Varying a minibinder against a Thorarchaeota GINS protein

The binder covers a mostly helical surface on a GINS subunit domain-containing protein from Candidatus Thorarchaeota, where charged side chains lie among aromatic and other nonpolar ones. The 70-residue minibinder meets it with two helices and adjoining loops. All structures and binding effects here are predicted by computer, and none has been measured.

Target sequence: MIIHEEVKEVVDRFRMMFLNDMRGCVFRKDVTVGLTDNRQLGPFHEGDHADLPNWIIEMLLKHNLVDIVPEDAFDSLRRVENLYLAEEKVPHKLQSFHPHLYAALSRKLLRLQSDKTSLDPRSYDEIDKLKRVIPFLLESRLSKILRTAKSGAYIEMRKQMANEERWLCEELANLLSQWRDDVMA

Starting binder: GLRWPRPLTPEERALYNAAEAEDAILLPNDDLSDEEVRRVVARVWDIQQAYRAAYRREDAAVIAAYRRRR

Here is the predicted structure of the unmutated complex.
């Protein structure tokens, strides 16, 4: 119970960090949105580049108003599928994950699943493919994270990990170190 | 070692929960009028600004406490 609450708090914190992090996008259409307190989003014109917080970009993506620039599209279906294939191909090496990969995927699934009444067939195909690959990716990564924590290689491997993986691996490594120190003392 | 990441403060948790509640209104509901969408977006904007301010205050407090101990 206490451990479960700590995991949720950490994951929620990284999710909020992602939502407030900036990403590059390109506008598909002219966009200006007046808000109720004299604040305004825009004006933006078709083809404009902007760096915006992810919580804004999610709204713009929902309305098909932007594309994420390729440099920041680390959570695209193609990239996730390629990460899984590479992760399985080299079983003793952690592939490099973007620090926000899990948070971005969680938000992407939430958005795509919530849009169930959309007539866009590409949305249905993408969510189906993500739902198939993500569980296998997670299990493959978890196995490697557990081996890293057990072996004490966390410092060497942390740069390859997403934020949630870094936290998990460090906590497990510290717990295992304490267990080893105490069980034979 | 400084523990990272720290858990959410009560203020940060409340703001996270408020943002989640707005998500629950906005994401599954395609029938909202333009005005309803604008009101939700304005509330989320306020929530996210408050979250960033709370985060900055906590960081500033930690830094100030560290400097006083020296």
């Amino acid at each position: 119970m206490i451990i479960h609450e700590e995991v949720k708090e950490v994951v929620d914190r990284f999710r909020m960090m992602f939502l407030n992090d900036m990403r590059g996008c390109v506008f598909r259409k002219d966009v200006t949105v007046g808000l109720t307190d004299n604040r305004q989003l825009g004006p933006f014109h078709e083809g404009d580049h902007a760096d915006l917080p992810n919580w804004i970009i999610e709204m713009l993506l929902k309305h098909n108003l932007v594309d994420i620039v390729p440099e920041d599209a680390f959570d695209s279906l193609r990239r996730v599928e390629n990460l899984y294939l590479a992760e399985e191909k080299v079983p003793h090496k952690l592939q490099s994950f973007h620090p926000h990969l899990y948070a971005a995927l969680s938000r992407k699934l939430l958005r795509l699943q919530s849009d169930k009444t959309s007539l866009d067939p590409r949305s249905y195909d993408e969510i189906d493919k993500l739902k198939r690959v993500i569980p296998f990716l997670l299990e493959s990564r978890l196995s490697k994270i557990l081996r890293t924590a057990k072996s004490g290689a966390y410092i060497e491997m942390r740069k390859q990990m997403a934020n949630e993986e870094r936290w998990l691996c460090e906590e497990l490594a510290n717990l295992l170190s304490q267990w080893r120190d105490d069980v034979m003392a | 070692g400084l523990r990272w990441p720290r858990p959410l403060t009560p203020e940060e948790r409340a703001l996270y929960n408020a943002a989640e509640a707005e998500d629950a209104i906005l994401l599954p509901n395609d029938d909202l009028s333009d005005e309803e969408v604008r009101r939700v977006v304005a509330r989320v904007w306020d929530i996210q600004q408050a979250y960033r301010a709370a985060y900055r205050r906590e960081d500033a407090a930690v830094i100030a406490a560290y400097r006083r101990r020296r």

Residue names such as W55 belong to the target unless marked otherwise, while "position" always refers to the binder. Each candidate is made from the parent, the best design so far, and compared with it. Replacements carry forward only when a candidate ranks higher.

Problem: What follows from R to N at position 3 and W to E at position 45? The arginine forms salt bridges with E6 and E171, and the tryptophan rests against L35, R39 and W55.

Solution: The candidate ranks far lower, with no reliable placement on the target. Lost charge pairing and a charge placed beside nonpolar groups could each be responsible.

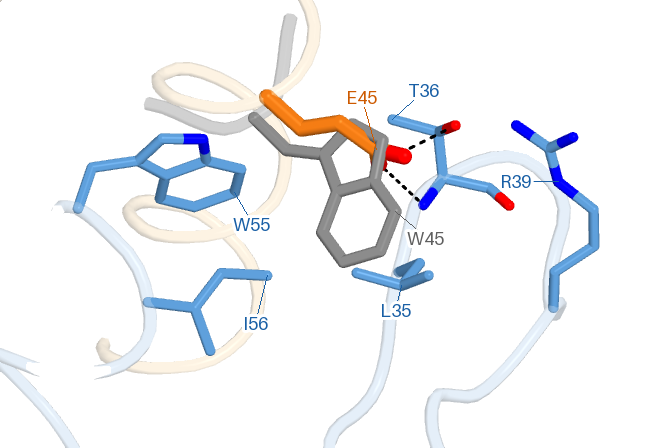
W to E at position 45, with the old side chain gray, the new one orange, and target L35, R39 and W55 blue. Here and below, any dashes link polar atoms that lie close in one sampled model; a bond that most other predictions lack is treated as absent in the text.

Problem: How does the design fare with R to H at position 38 and R to I at position 39? The first arginine brushes V33, G34 and L35, the second T36.

Solution: It ranks lower. Histidine stays marginal, isoleucine makes no lasting contact, and binder W45 trades R39 for L41. These small shifts offer no clear explanation.

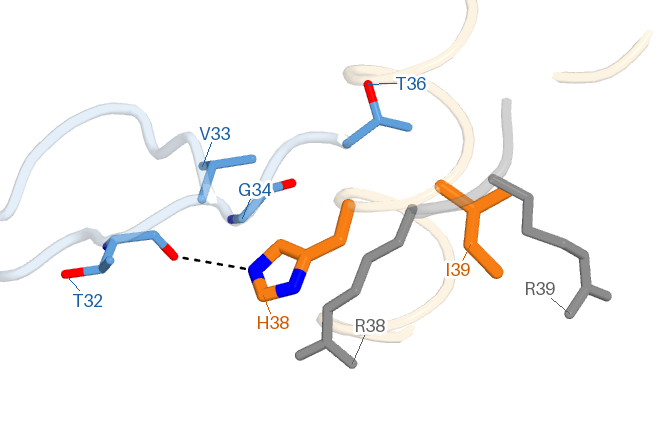
R to H at position 38 and R to I at position 39, with target T32, V33, G34 and T36.

Problem: Tyrosine at position 55, in the second helix, lies against target R13. What does Y to S do here?

Solution: The modelled interface improves, and this candidate becomes the parent. Serine only grazes R13, but may leave it more room to pair with binder D59.

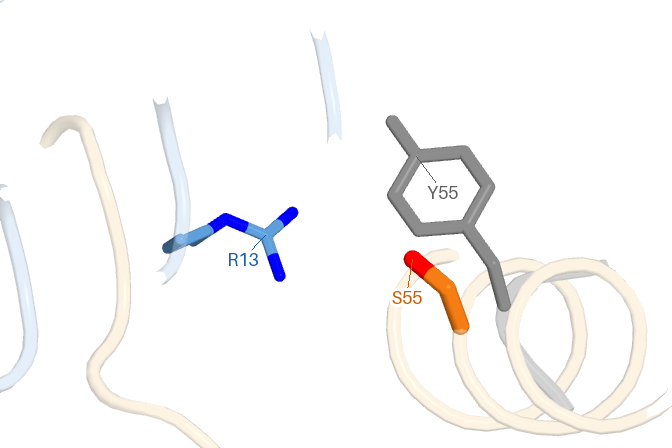
Y to S at position 55, with target R13.

Problem: What comes of P to Q at position 28, W to D at position 45 and Q to N at position 48? Proline skims S114, tryptophan contacts L35, R39, L41 and W55, and glutamine touches W55 and hydrogen-bonds to N20.

Solution: The modelled interface deteriorates sharply. Position 28 stays peripheral. Aspartate pairs with R39 and touches W55 but loses both leucines, while asparagine meets N20 without the hydrogen bond. The shorter side chains probably cover this patch poorly.

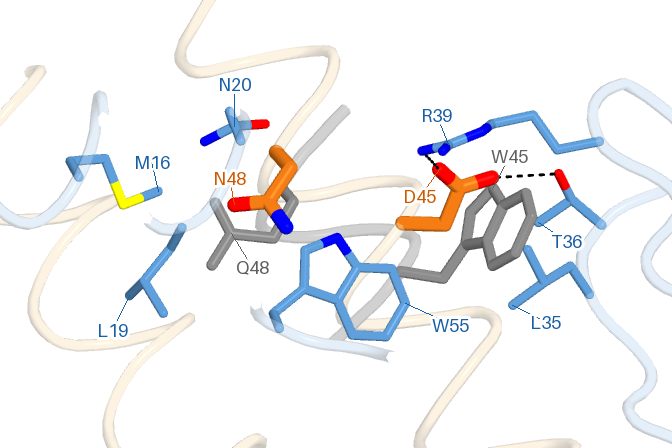
W to D at position 45 and Q to N at position 48, with target N20, L35, R39 and W55.

Problem: Serine at position 55 grazes target R13, and aspartate at position 59 forms a salt bridge with it. What if these change S to Y and D to G, respectively?

Solution: The pair ranks much lower. Tyrosine just reaches M17, and the salt bridge disappears. Since the drop exceeds the earlier gain from serine, losing aspartate probably adds to the cost.

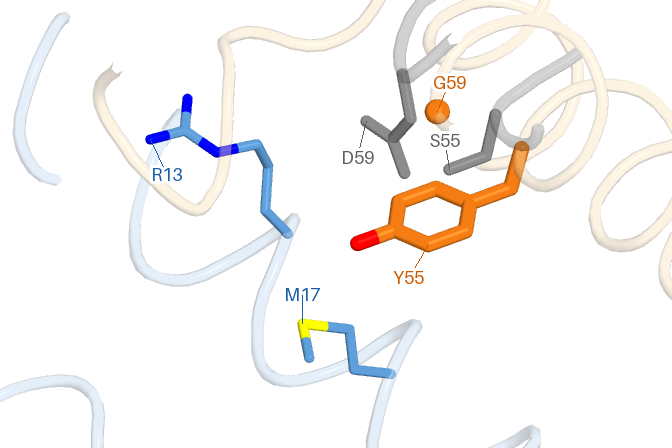
S to Y at position 55 and D to G at position 59, with target R13 and M17.

Problem: What about Q to Y at position 49 and R to P at position 52? Glutamine lightly touches R39, and arginine hydrogen-bonds to N20.

Solution: This candidate ranks far lower and cannot be placed with confidence. Proline, lacking a backbone hydrogen-bond donor, may disrupt the second helix, though tyrosine could also contribute.

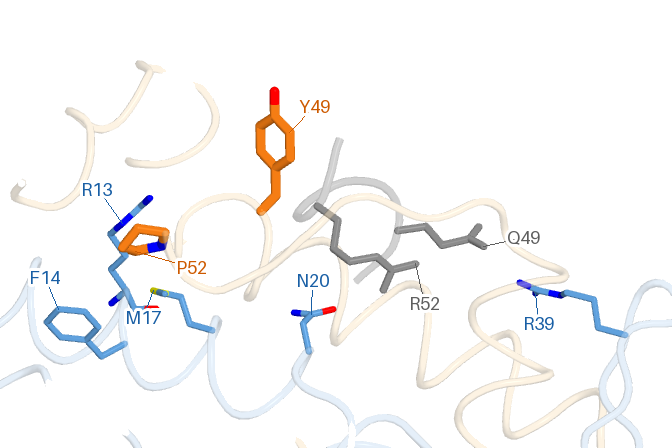
Q to Y at position 49 and R to P at position 52, overlaid on the parent's pose, with target N20 and R39.

Problem: How do P to D at position 5, R to K at position 13 and L to M at position 26 combine? Proline sits against F14 and W167, arginine pairs with E9 and D12 near K8, and leucine contacts M59.

Solution: The modelled interface deteriorates greatly, and the binder shifts. Methionine keeps M59, but aspartate finds no steady partner and lysine hardly reaches E9. Losing both aromatic contacts and salt bridges is a plausible cause.

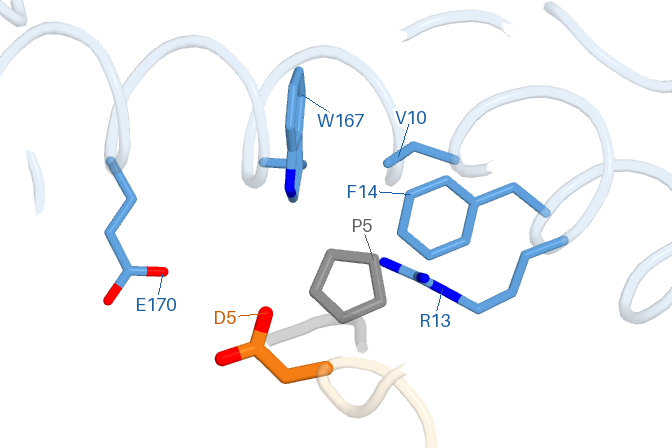
P to D at position 5, with target V10, F14 and W167.

Problem: What does R to Y at position 13 do alone, given the arginine's salt bridges to E9 and D12?

Solution: It ranks far lower, and no dependable arrangement emerges. Neutral tyrosine presumably cannot stand in for a positive group spanning two acids.

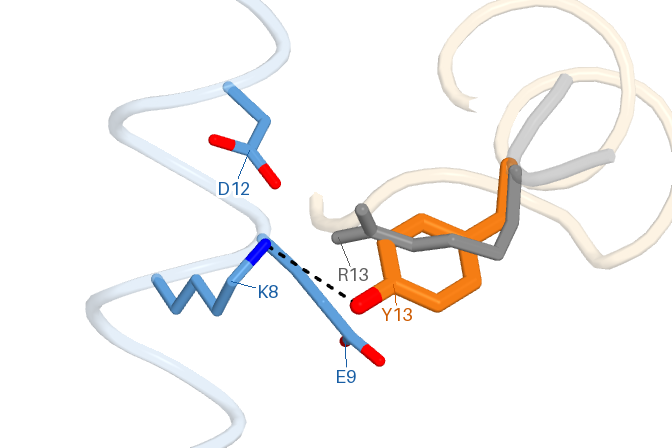
R to Y at position 13, with target K8, E9 and D12.

Problem: What results from W to F at position 4, P to Y at position 28 and R to L at position 52? Tryptophan contacts F14, proline skims S114, and arginine hydrogen-bonds to N20.

Solution: The modelled interface improves greatly, and all three replacements enter the parent. Tyrosine settles against S114 and leucine against N20, while phenylalanine has no stable contact. Binder L8 gains a backbone hydrogen bond with E9. Removing proline may steady the end of the first helix, but the individual effects cannot be separated.

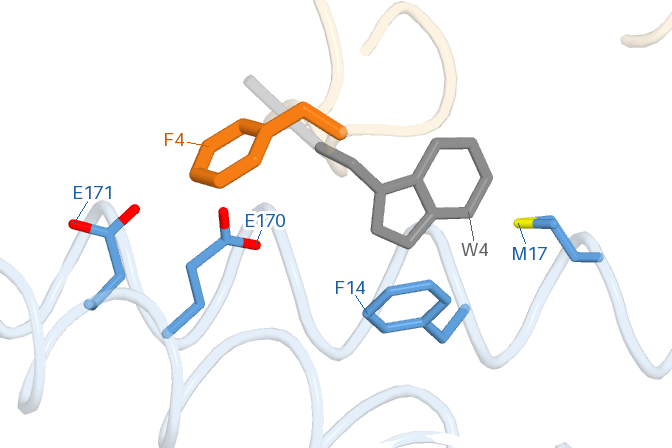
W to F at position 4, with target F14, M17, E170 and E171.

Problem: Where do P to K at position 5, R to E at position 13 and S to G at position 55 lead? Proline contacts F14 and W167, arginine bridges E9 and D12, and serine grazes target R13.

Solution: The candidate ranks much lower. Lysine pairs with E170, but glutamate faces the like-charged E9, glycine makes no steady contact, and binder L8 loses its backbone bond. Repulsion and a more flexible helix may outweigh the new pairing.

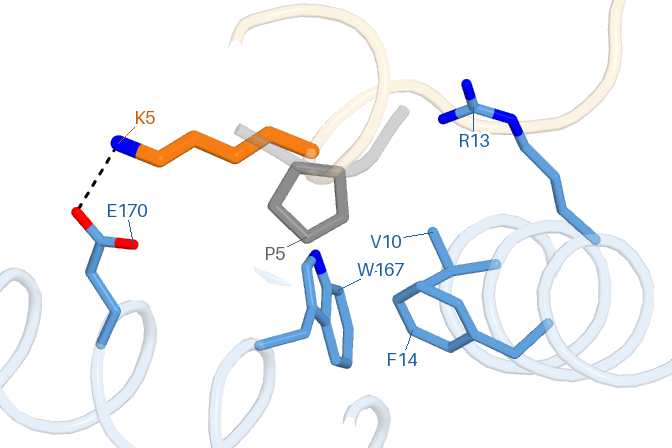
P to K at position 5, with target F14, W167 and E170.

Problem: Leucine at position 52 rests on N20. How does L to F compare?

Solution: The modelled interface deteriorates markedly. Phenylalanine holds no contact with the target, suggesting that its rigid ring cannot settle where leucine or flexible arginine can.

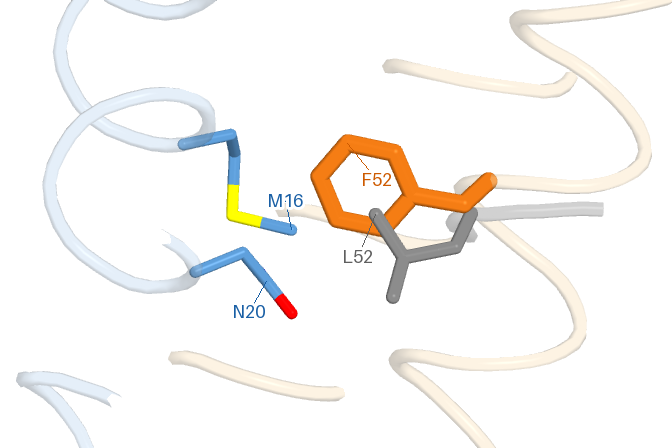
L to F at position 52, with target M16 and N20.

Problem: In the current parent, arginine at position 13 still bridges E9 and D12. What does R to Y do in this setting?

Solution: It ranks lower, though less severely than before. Tyrosine hydrogen-bonds to K8 and leans on E9, apparently too little to repay the lost salt bridges and the lost backbone bond of binder L8.

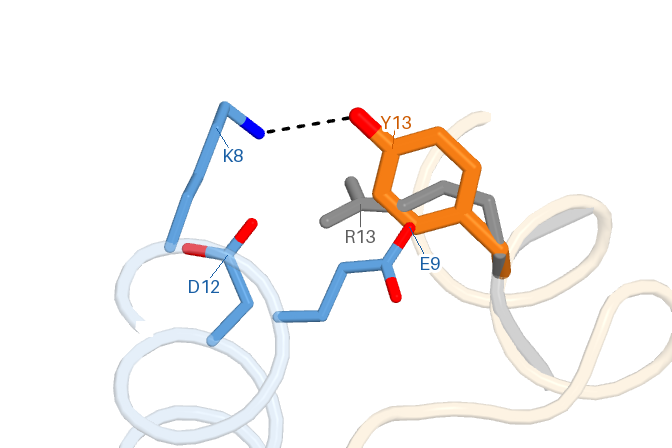
R to Y at position 13, beside target K8, E9 and D12.

Problem: Aspartate at position 46 makes only glancing contact with R39. What is the effect of D to E?

Solution: The ranking is essentially unchanged, so the parent stays. Glutamate brushes T36 instead, and keeping the same charge at the rim probably alters little.

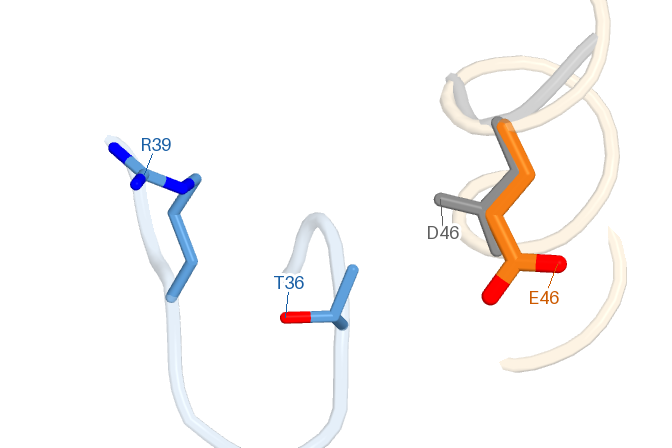
D to E at position 46, with target T36 and R39.

Problem: What happens with P to G at position 5 and V to I at position 44? Proline lies against F14 and W167, and valine against W55.

Solution: This candidate ranks higher and becomes the parent. Isoleucine keeps the W55 contact. Glycine only skims the target, but binder F4 now meets F14 and N163, and binder R3 pairs with E171. A freer loop may let these neighbours settle, or isoleucine may fit W55 more snugly.

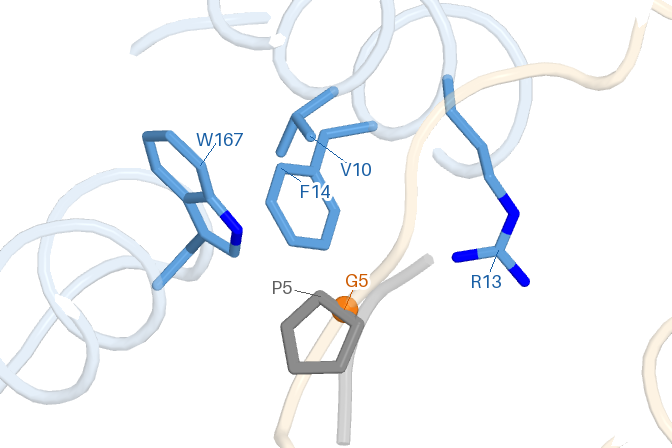
P to G at position 5, with target V10, R13, F14 and W167.

Problem: How do P to Y at position 7 and Y to T at position 16 fare? Proline contacts E6, E9 and V10, while the old tyrosine hydrogen-bonds to D12 and R15 and lies against M16.

Solution: The modelled interface deteriorates steeply. The new tyrosine retains proline's partners and hydrogen-bonds to E6, but threonine keeps only M16, and binder L8 loses its hold on E9. Threonine's short reach and a disturbed loop are both plausible causes.

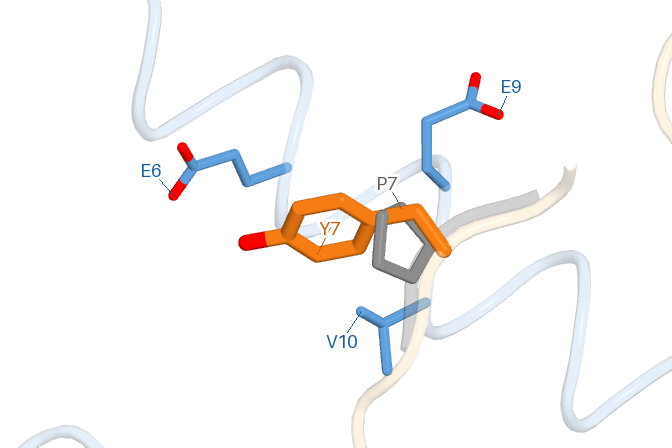
P to Y at position 7, with target E6, E9 and V10.

The best design overall is the fourteenth candidate, which ranks far higher than the start and has a confidently predicted interface. Its new binder residues are F4, G5, Y28, I44, L52 and S55.

Final binder: GLRFGRPLTPEERALYNAAEAEDAILLYNDDLSDEEVRRVVARIWDIQQAYLAASRREDAAVIAAYRRRR

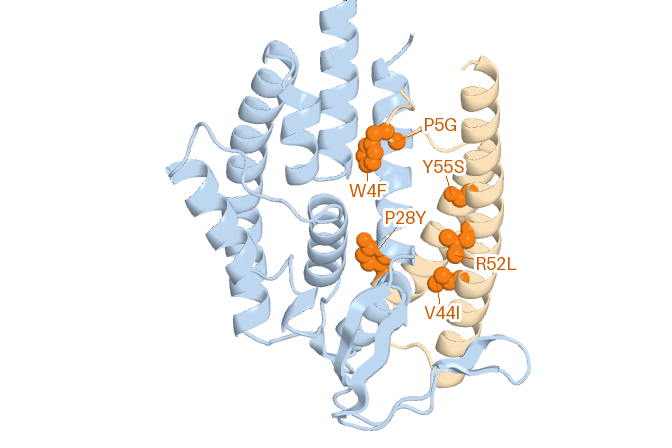
The final complex, with the target pale blue, the binder pale orange, and side chains that differ from the start as orange spheres.

Along the target's charged helix, the predictions favor arginine at position 13 to span E9 and D12, tyrosine at position 16 to reach D12 and R15, and aspartate at position 59 to pair with R13, with a small serine nearby at position 55. Around L35 and W55, they favor nonpolar bulk, with isoleucine at position 44 and tryptophan at position 45. Glutamine at position 48 and leucine at position 52 suit N20.

The preferred loop sets phenylalanine at position 4 against F14 and W167 and keeps the backbone of position 8 bonded to E9, while tyrosine at position 28 covers S114. Several of these preferences rest on grouped replacements. The predictions disfavor acids at position 45, tyrosine or glutamate at position 13, and phenylalanine, or probably proline, at position 52.